Engineer: The target is a DUF3263 domain-containing protein from Microbacteriaceae, possibly just one domain of it. Its sequence is MMADEELSDWHREILEFERAWPAGRAGKDEAMRTQLSLSPARYYQVLGSVIETEPALRYDPLLVTSLLRNRENRISTREQRITPSTGS

The starting nanobody is QVQLQESGGGLVQSGGSLRLSCAASRNGVILIGAGWYRQAPGNQRELVASISDDGRTYYVDSVKGRFTISRDIAENTVYLQMNSLNPEDTAVYYCKGVLLYGSSAGIYWGKGTQVTVSS

This is the structural model for those sequences.
Amino acid sequence: MMADEELSDWHREILEFERAWPAGRAGKDEAMRTQLSLSPARYYQVLGSVIETEPALRYDPLLVTSLLRNRENRISTREQRITPSTGS
Amino acid sequence: QVQLQESGGGLVQSGGSLRLSCAASRNGVILIGAGWYRQAPGNQRELVASISDDGRTYYVDSVKGRFTISRDIAENTVYLQMNSLNPEDTAVYYCKGVLLYGSSAGIYWGKGTQVTVSS
Repeated sequence: MMADEELSDWHREILEFERAWPAGRAGKDEAMRTQLSLSPARYYQVLGSVIETEPALRYDPLLVTSLLRNRENRISTREQRITPSTGS
Repeated sequence: QVQLQESGGGLVQSGGSLRLSCAASRNGVILIGAGWYRQAPGNQRELVASISDDGRTYYVDSVKGRFTISRDIAENTVYLQMNSLNPEDTAVYYCKGVLLYGSSAGIYWGKGTQVTVSS
């Protein structure tokens, strides 16, 4: 078993925060600091780790699946850009 | 196995000072960020001050200039220095800490410490 099974409150807090503060909502970075005591860089590192766990998927399958799909799309787009291309 | 322990609460006269401490166990964990919350009877638990992993601090307006949150990385401890206390500061104070353990992270709450400010 992975050690992060003992972090169920952790998964809940992170997922509830992301549900309340979707991407682009004004004030999200400040809320990360005041509600989670995390800088934005650290927050996204933690979120990425949480959404890959089975407890997170069981807790909020729609949110977790959406976040994984969005990350997969960003990774796929980034990997297709091996060299800079002109325009779109 | 990982625990946060608050200390430093107690009874103090109006105008007095207290220093709260919140310490994490030292075996393999690092306290990287924390917040102090308080809960008076009949109220919800509310943020007082926080310090994020990059060292930035935040305070609610009612405590600005009177309270200071700080972190001692070597001692794995976060402090709340409370000066110029008044009876409205009476509450149970809770520490909420973000702990690193190996490649994982977690959020933990302490059990609370009572602060009572007499008039």

Where does it sit?

Analyst: On target residues W10, E13, E30, R33 to L36, R42 and V46, all in helices, and on the loop from S37 to S39. Numbering is sequential along each chain, with no antibody scheme. All structures and binding outcomes here come from computation, not measurement.

Engineer: The starting design is our baseline. The first mutant has D54L and V98A. In CDR2, D54 salt-bridges target R33 and touches S39; in CDR3, V98 packs against target W10 and L38.

Analyst: The pair is predicted to weaken binding. L54 keeps only S39, A98 only L38, and binder S50 and S52 lose their hydrogen bonds to R33. New contacts elsewhere apparently cannot replace the lost charge pairing and aromatic packing. The baseline stays.

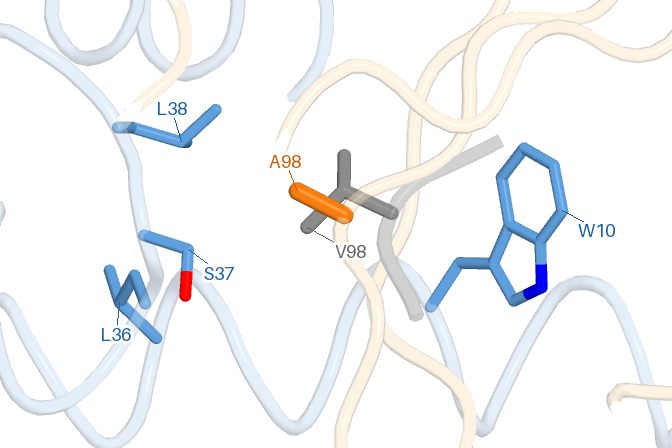
V98A near target W10, L36, S37 and L38, with the old side chain gray, the new one orange and the target blue. Each close-up shows one of several predicted models, with close polar atoms joined by dashes; the text follows the consensus of the predictions, so the two can differ.

Engineer: What about D54Y with I107S? D54 pairs with target R33, and I107 in CDR3 rests on target W10 and E13.

Analyst: Predicted affinity is far lower, and no reliable bound arrangement emerges. Losing the salt bridge may matter, but this mutant alone cannot separate the changes.

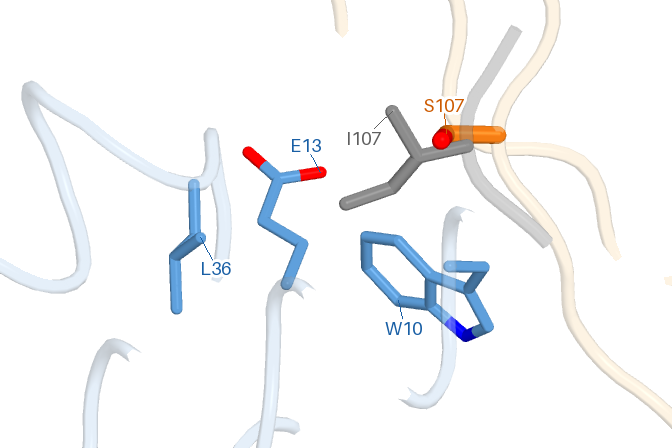
I107S beside target W10, E13 and L36.

Engineer: And Y58R with I107D? Y58 in CDR2 lies against target T34, and I107 against W10 and E13.

Analyst: The modelled interface deteriorates. R58 gains a salt bridge to target E30 but approaches the positive R33, while D107 keeps W10 and sits near the negative E13. Repulsion could contribute, though neither change is isolated.

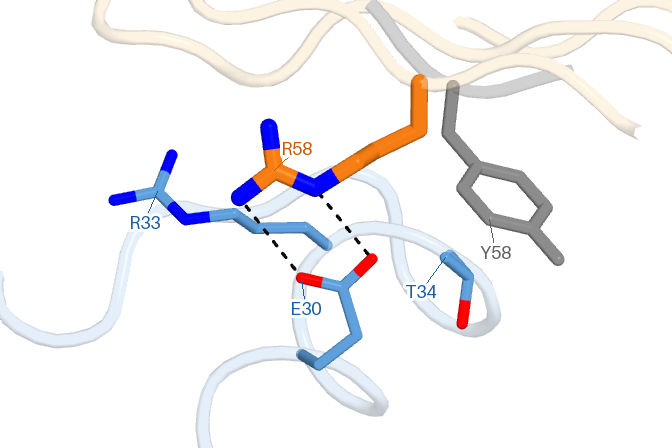
Y58R with target E30, R33 and T34.

Engineer: Next are G106K and I107L, both in CDR3. G106 only grazes target W10, where I107 packs while also touching E13.

Analyst: Predicted binding is about the same, so neither is kept. K106 and L107 both lie on W10, but the packing of 107 on E13 and of binder A105 on W10 disappears. Gains and losses may cancel.

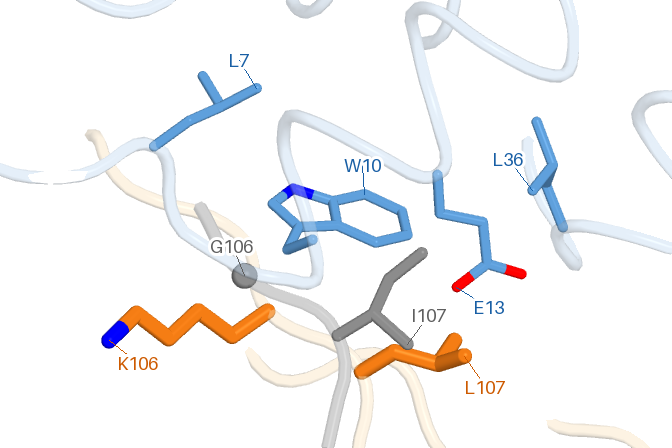
I107L and G106K near target L7, W10, E13 and L36.

Engineer: S50 in CDR2 hydrogen-bonds to the backbone of target R33. What does S50F do?

Analyst: It is predicted to be severely damaging, leaving no trustworthy model of the complex. Phenylalanine lacks the hydroxyl and is probably too bulky so close to the target's helix.

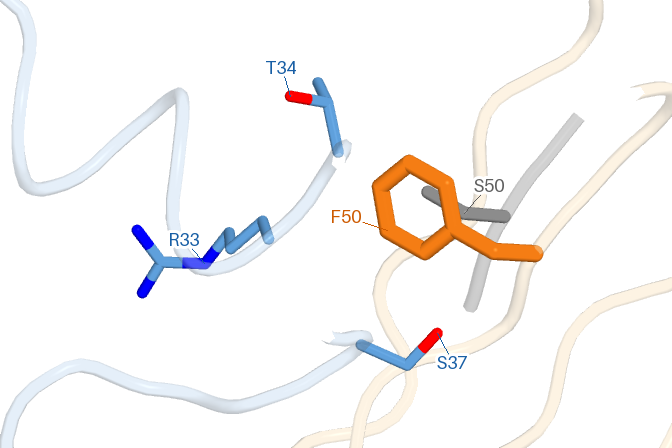
S50F beside target R33, T34 and S37.

Engineer: How about I51S and A105V? I51 in CDR2 hardly reaches target S37. A105 in CDR3 packs on target W10 and hydrogen-bonds to it through the backbone.

Analyst: They are predicted to be tolerated, without gain. S51 remains marginal, and V105 trades W10 for target R42 and V46. Hydrogen bonds shift elsewhere too, suggesting an even exchange. The baseline holds.

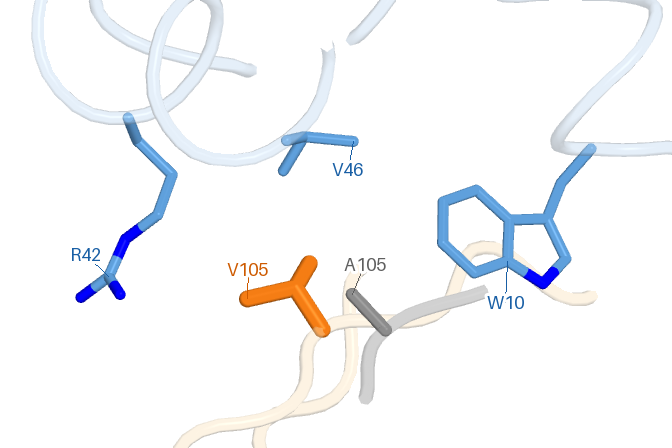
A105V among target W10, R42 and V46.

Engineer: Then R56H with I107L? R56 in CDR2 lies against target R33, positive beside positive, and I107 touches W10 and E13.

Analyst: Predicted affinity is essentially unchanged. H56 hydrogen-bonds to R33, and L107 preserves the isoleucine's contacts. Removing the like charge looks helpful, yet the pair brings no evident benefit and is not adopted.

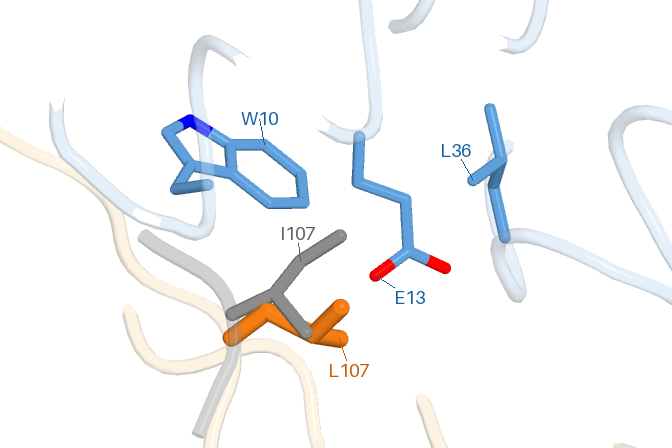
I107L against target W10, E13 and L36.

Engineer: What about I107S alone, at that same spot on target W10 and E13?

Analyst: This mutant is predicted to bind more tightly and becomes the baseline. S107 touches only W10, and binder A105 stops packing there, so the contacts don't explain the gain. The result does point to D54Y as the problem in the earlier pair.

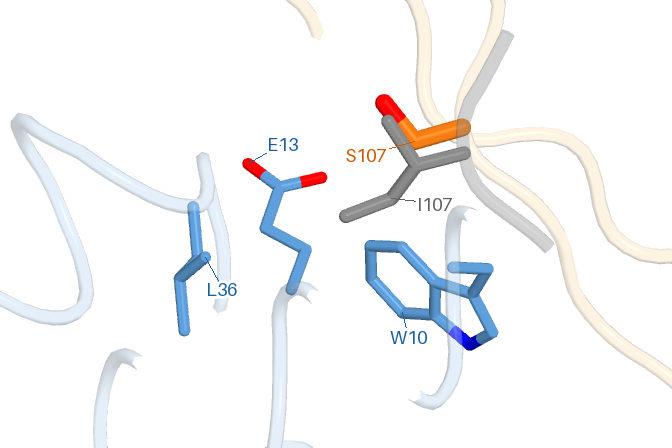
I107S near target W10, E13 and L36.

Engineer: Now D53Y. In CDR2, D53 hydrogen-bonds to the side chain and backbone of target S39 and salt-bridges R42.

Analyst: That is predicted to weaken binding sharply, and the nanobody cannot be placed with confidence. A compact carboxylate can serve S39 and R42 together, which a large neutral ring presumably cannot.

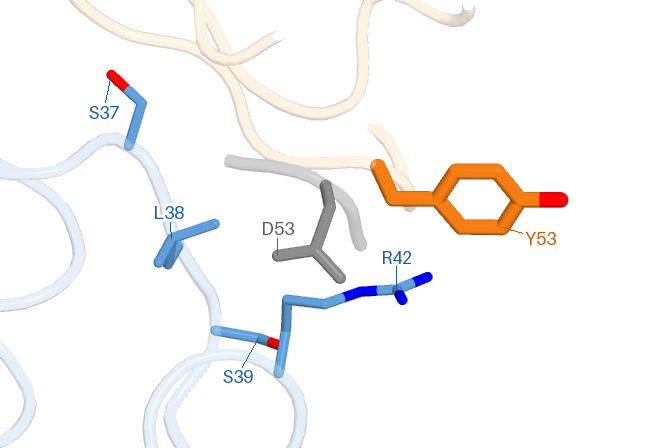
D53Y laid onto the earlier design's pose, with target S37, L38, S39 and R42.

Engineer: And G35I with A105E? G35 in CDR1 scarcely meets target S37, and A105 now only brushes W10.

Analyst: The modelled interface improves, and both changes join the baseline. I35 packs along target Q35, L36 and S37, while E105 lies on W10 and salt-bridges R42. Binder A34 loses its backbone hydrogen bond to S37. Filling unused space and matching the arginine's charge are both plausible reasons.

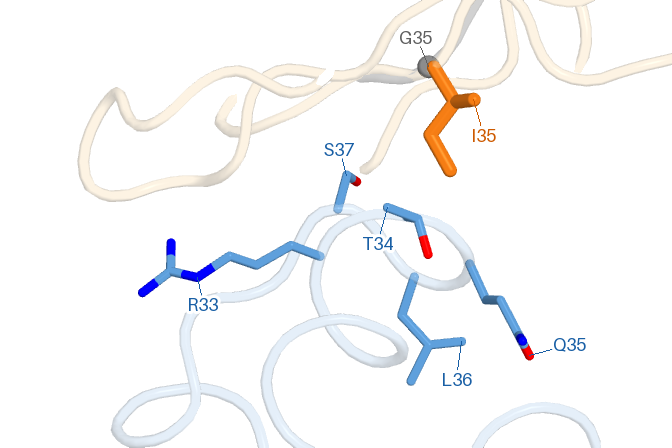
G35I alongside target R33, T34, Q35, L36 and S37.

Engineer: Next, I32T and D53K. I32 in CDR1 leans on target R42, and D53 engages S37, S39 and R42.

Analyst: Predicted affinity falls steeply, with no dependable placement. Lysine would bring a positive charge toward R42, and D53Y already suggests the aspartate matters, though I32T may contribute.

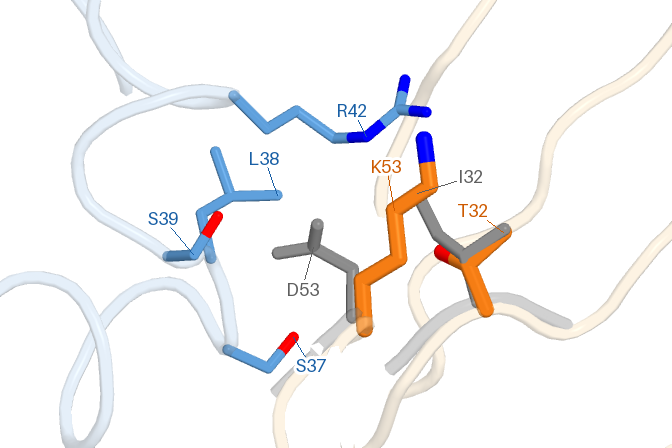
D53K and I32T laid onto the earlier design's pose, near target S37, L38, S39 and R42.

Engineer: What of S52N and Y58D in CDR2? S52 hydrogen-bonds to target R33 and touches S37 and L38. Y58 covers target E30, R33 and T34.

Analyst: This mutant is predicted to bind much more weakly. N52 keeps the packing but not the hydrogen bond, D58 reaches only T34, and binder E105 loses its salt bridge to R42. Lost ring packing, an acid near E30 or the missing bonds could each be responsible.

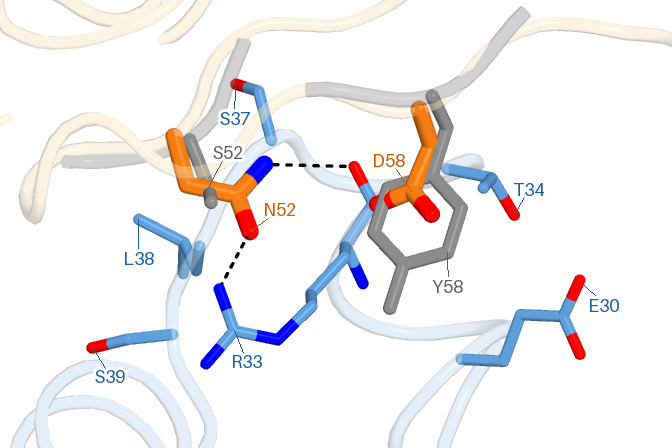
S52N and Y58D with target E30, R33, T34, S37, L38 and S39.

Engineer: How do G33S and R56K fare? G33 in CDR1 makes little contact with target S37, and R56 still lies against target R33.

Analyst: Together they are predicted to be advantageous, giving a new baseline. Binder S33 hydrogen-bonds to the backbone and side chain of S37, while K56 keeps the arginine's packing and like charge. The new hydroxyl is the likelier contributor, but it isn't isolated.

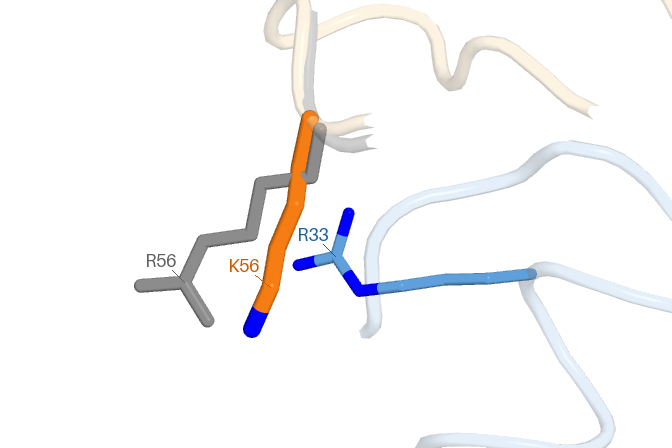
R56K beside target R33.

Engineer: And Y58R with G106L? Y58 rests on target E30 and T34, and G106 skims W10.

Analyst: Predicted binding hardly moves, so the baseline stands. R58 again pairs with E30 while nearing R33, and L106 adds little contact. Binder S107 gains a hydrogen bond to target E13, but D53 loses its salt bridge to R42, perhaps evening things out.

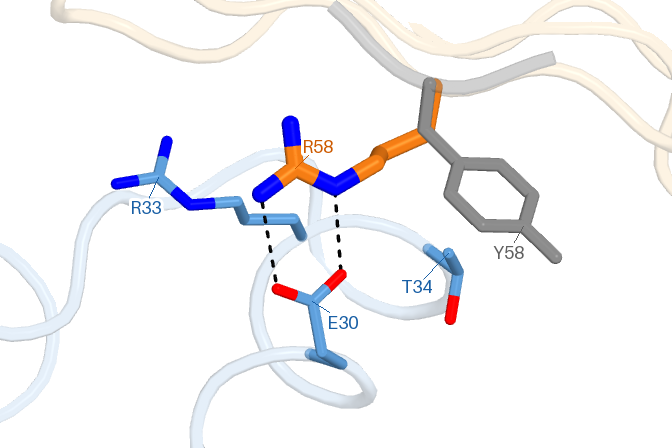
Y58R near target E30, R33 and T34.

Engineer: What about S33G with E105L? Binder S33 hydrogen-bonds to target S37, and E105 currently packs on target W10 and V46.

Analyst: The modelled interface deteriorates. Glycine gives up the serine's bonds, and L105 lies on W10 and R42 with no charge to complement the arginine. That fits a useful role for S33, although either change could be at fault.

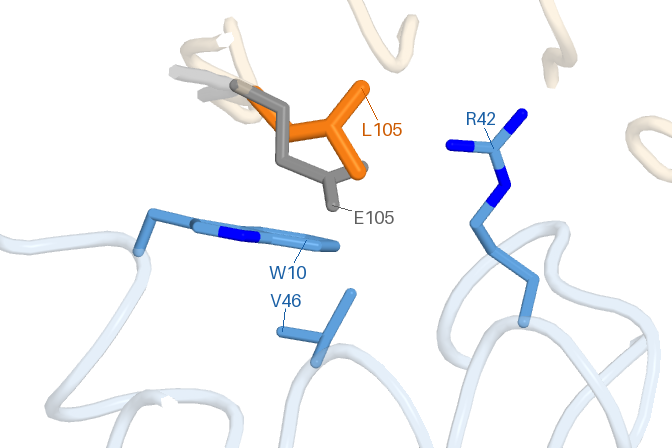
E105L among target W10, R42 and V46.

Engineer: S107 touches target W10. What does S107E do?

Analyst: It is predicted to be tolerated, with no advantage, so serine stays. E107 keeps W10 despite lying near target E13. An acid here is apparently not harmful in itself, which cautions against blaming I107D alone earlier.

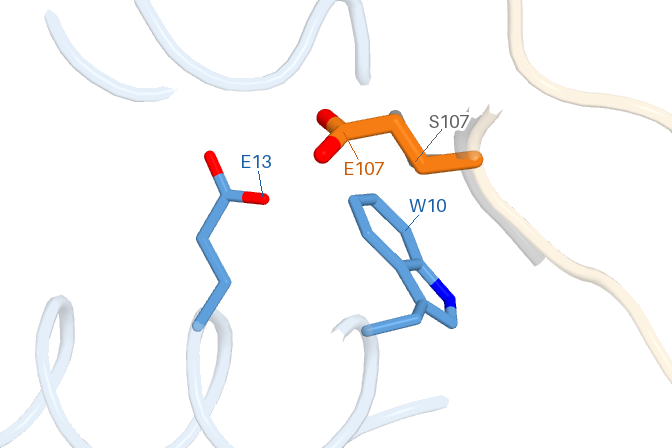
S107E with target W10 and E13.

Engineer: And D54E? D54 still salt-bridges target R33 and touches S39.

Analyst: Predicted affinity is lower. E54 keeps S39 but loses the salt bridge, and binder S52 loses its hydrogen bond to R33. The charge is unchanged, so the extra methylene probably misplaces the carboxylate.

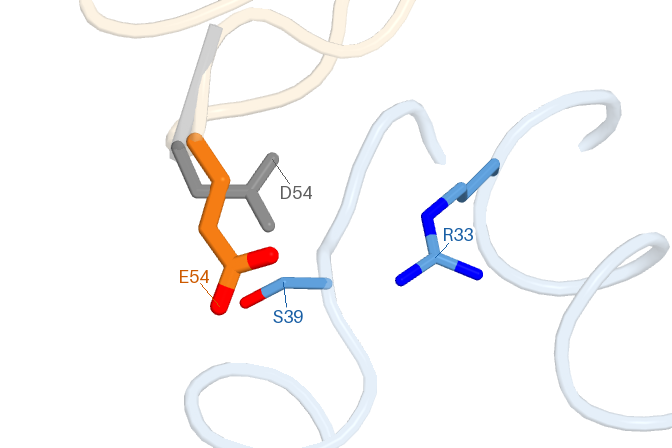
D54E beside target R33 and S39.

Engineer: Which design comes out best?

Analyst: The one carrying G33S, G35I, R56K, A105E and I107S. It is predicted to bind far more tightly than the start, with a confidently modelled interface. Its sequence is QVQLQESGGGLVQSGGSLRLSCAASRNGVILISAIWYRQAPGNQRELVASISDDGKTYYVDSVKGRFTISRDIAENTVYLQMNSLNPEDTAVYYCKGVLLYGSSEGSYWGKGTQVTVSS

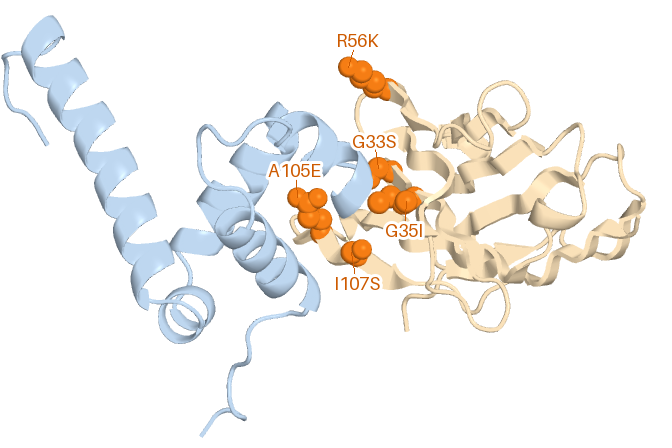
The final complex, target pale blue and binder pale orange, with side chains that differ from the start as orange spheres.

Engineer: So what does this target want from a binder?

Analyst: The predictions favor short polar side chains in CDR2: aspartate at 53 for target S39 and R42, aspartate at 54 for target R33, and serines at 50 and 52 to hydrogen-bond with R33. Y58 covers target E30 and T34. In CDR1, they favor serine at 33 for target S37 and isoleucine at 35 along Q35 to S37, though each arrives with a partner change.

In CDR3, K96 pairs with target E13, while V98, E105 and S107 lie on target W10. Serine is favored over isoleucine at 107, but that position accepts varied chemistry. The predictions argue against bulk at 50, an aromatic or positive residue at 53, and replacing D54, even with glutamate.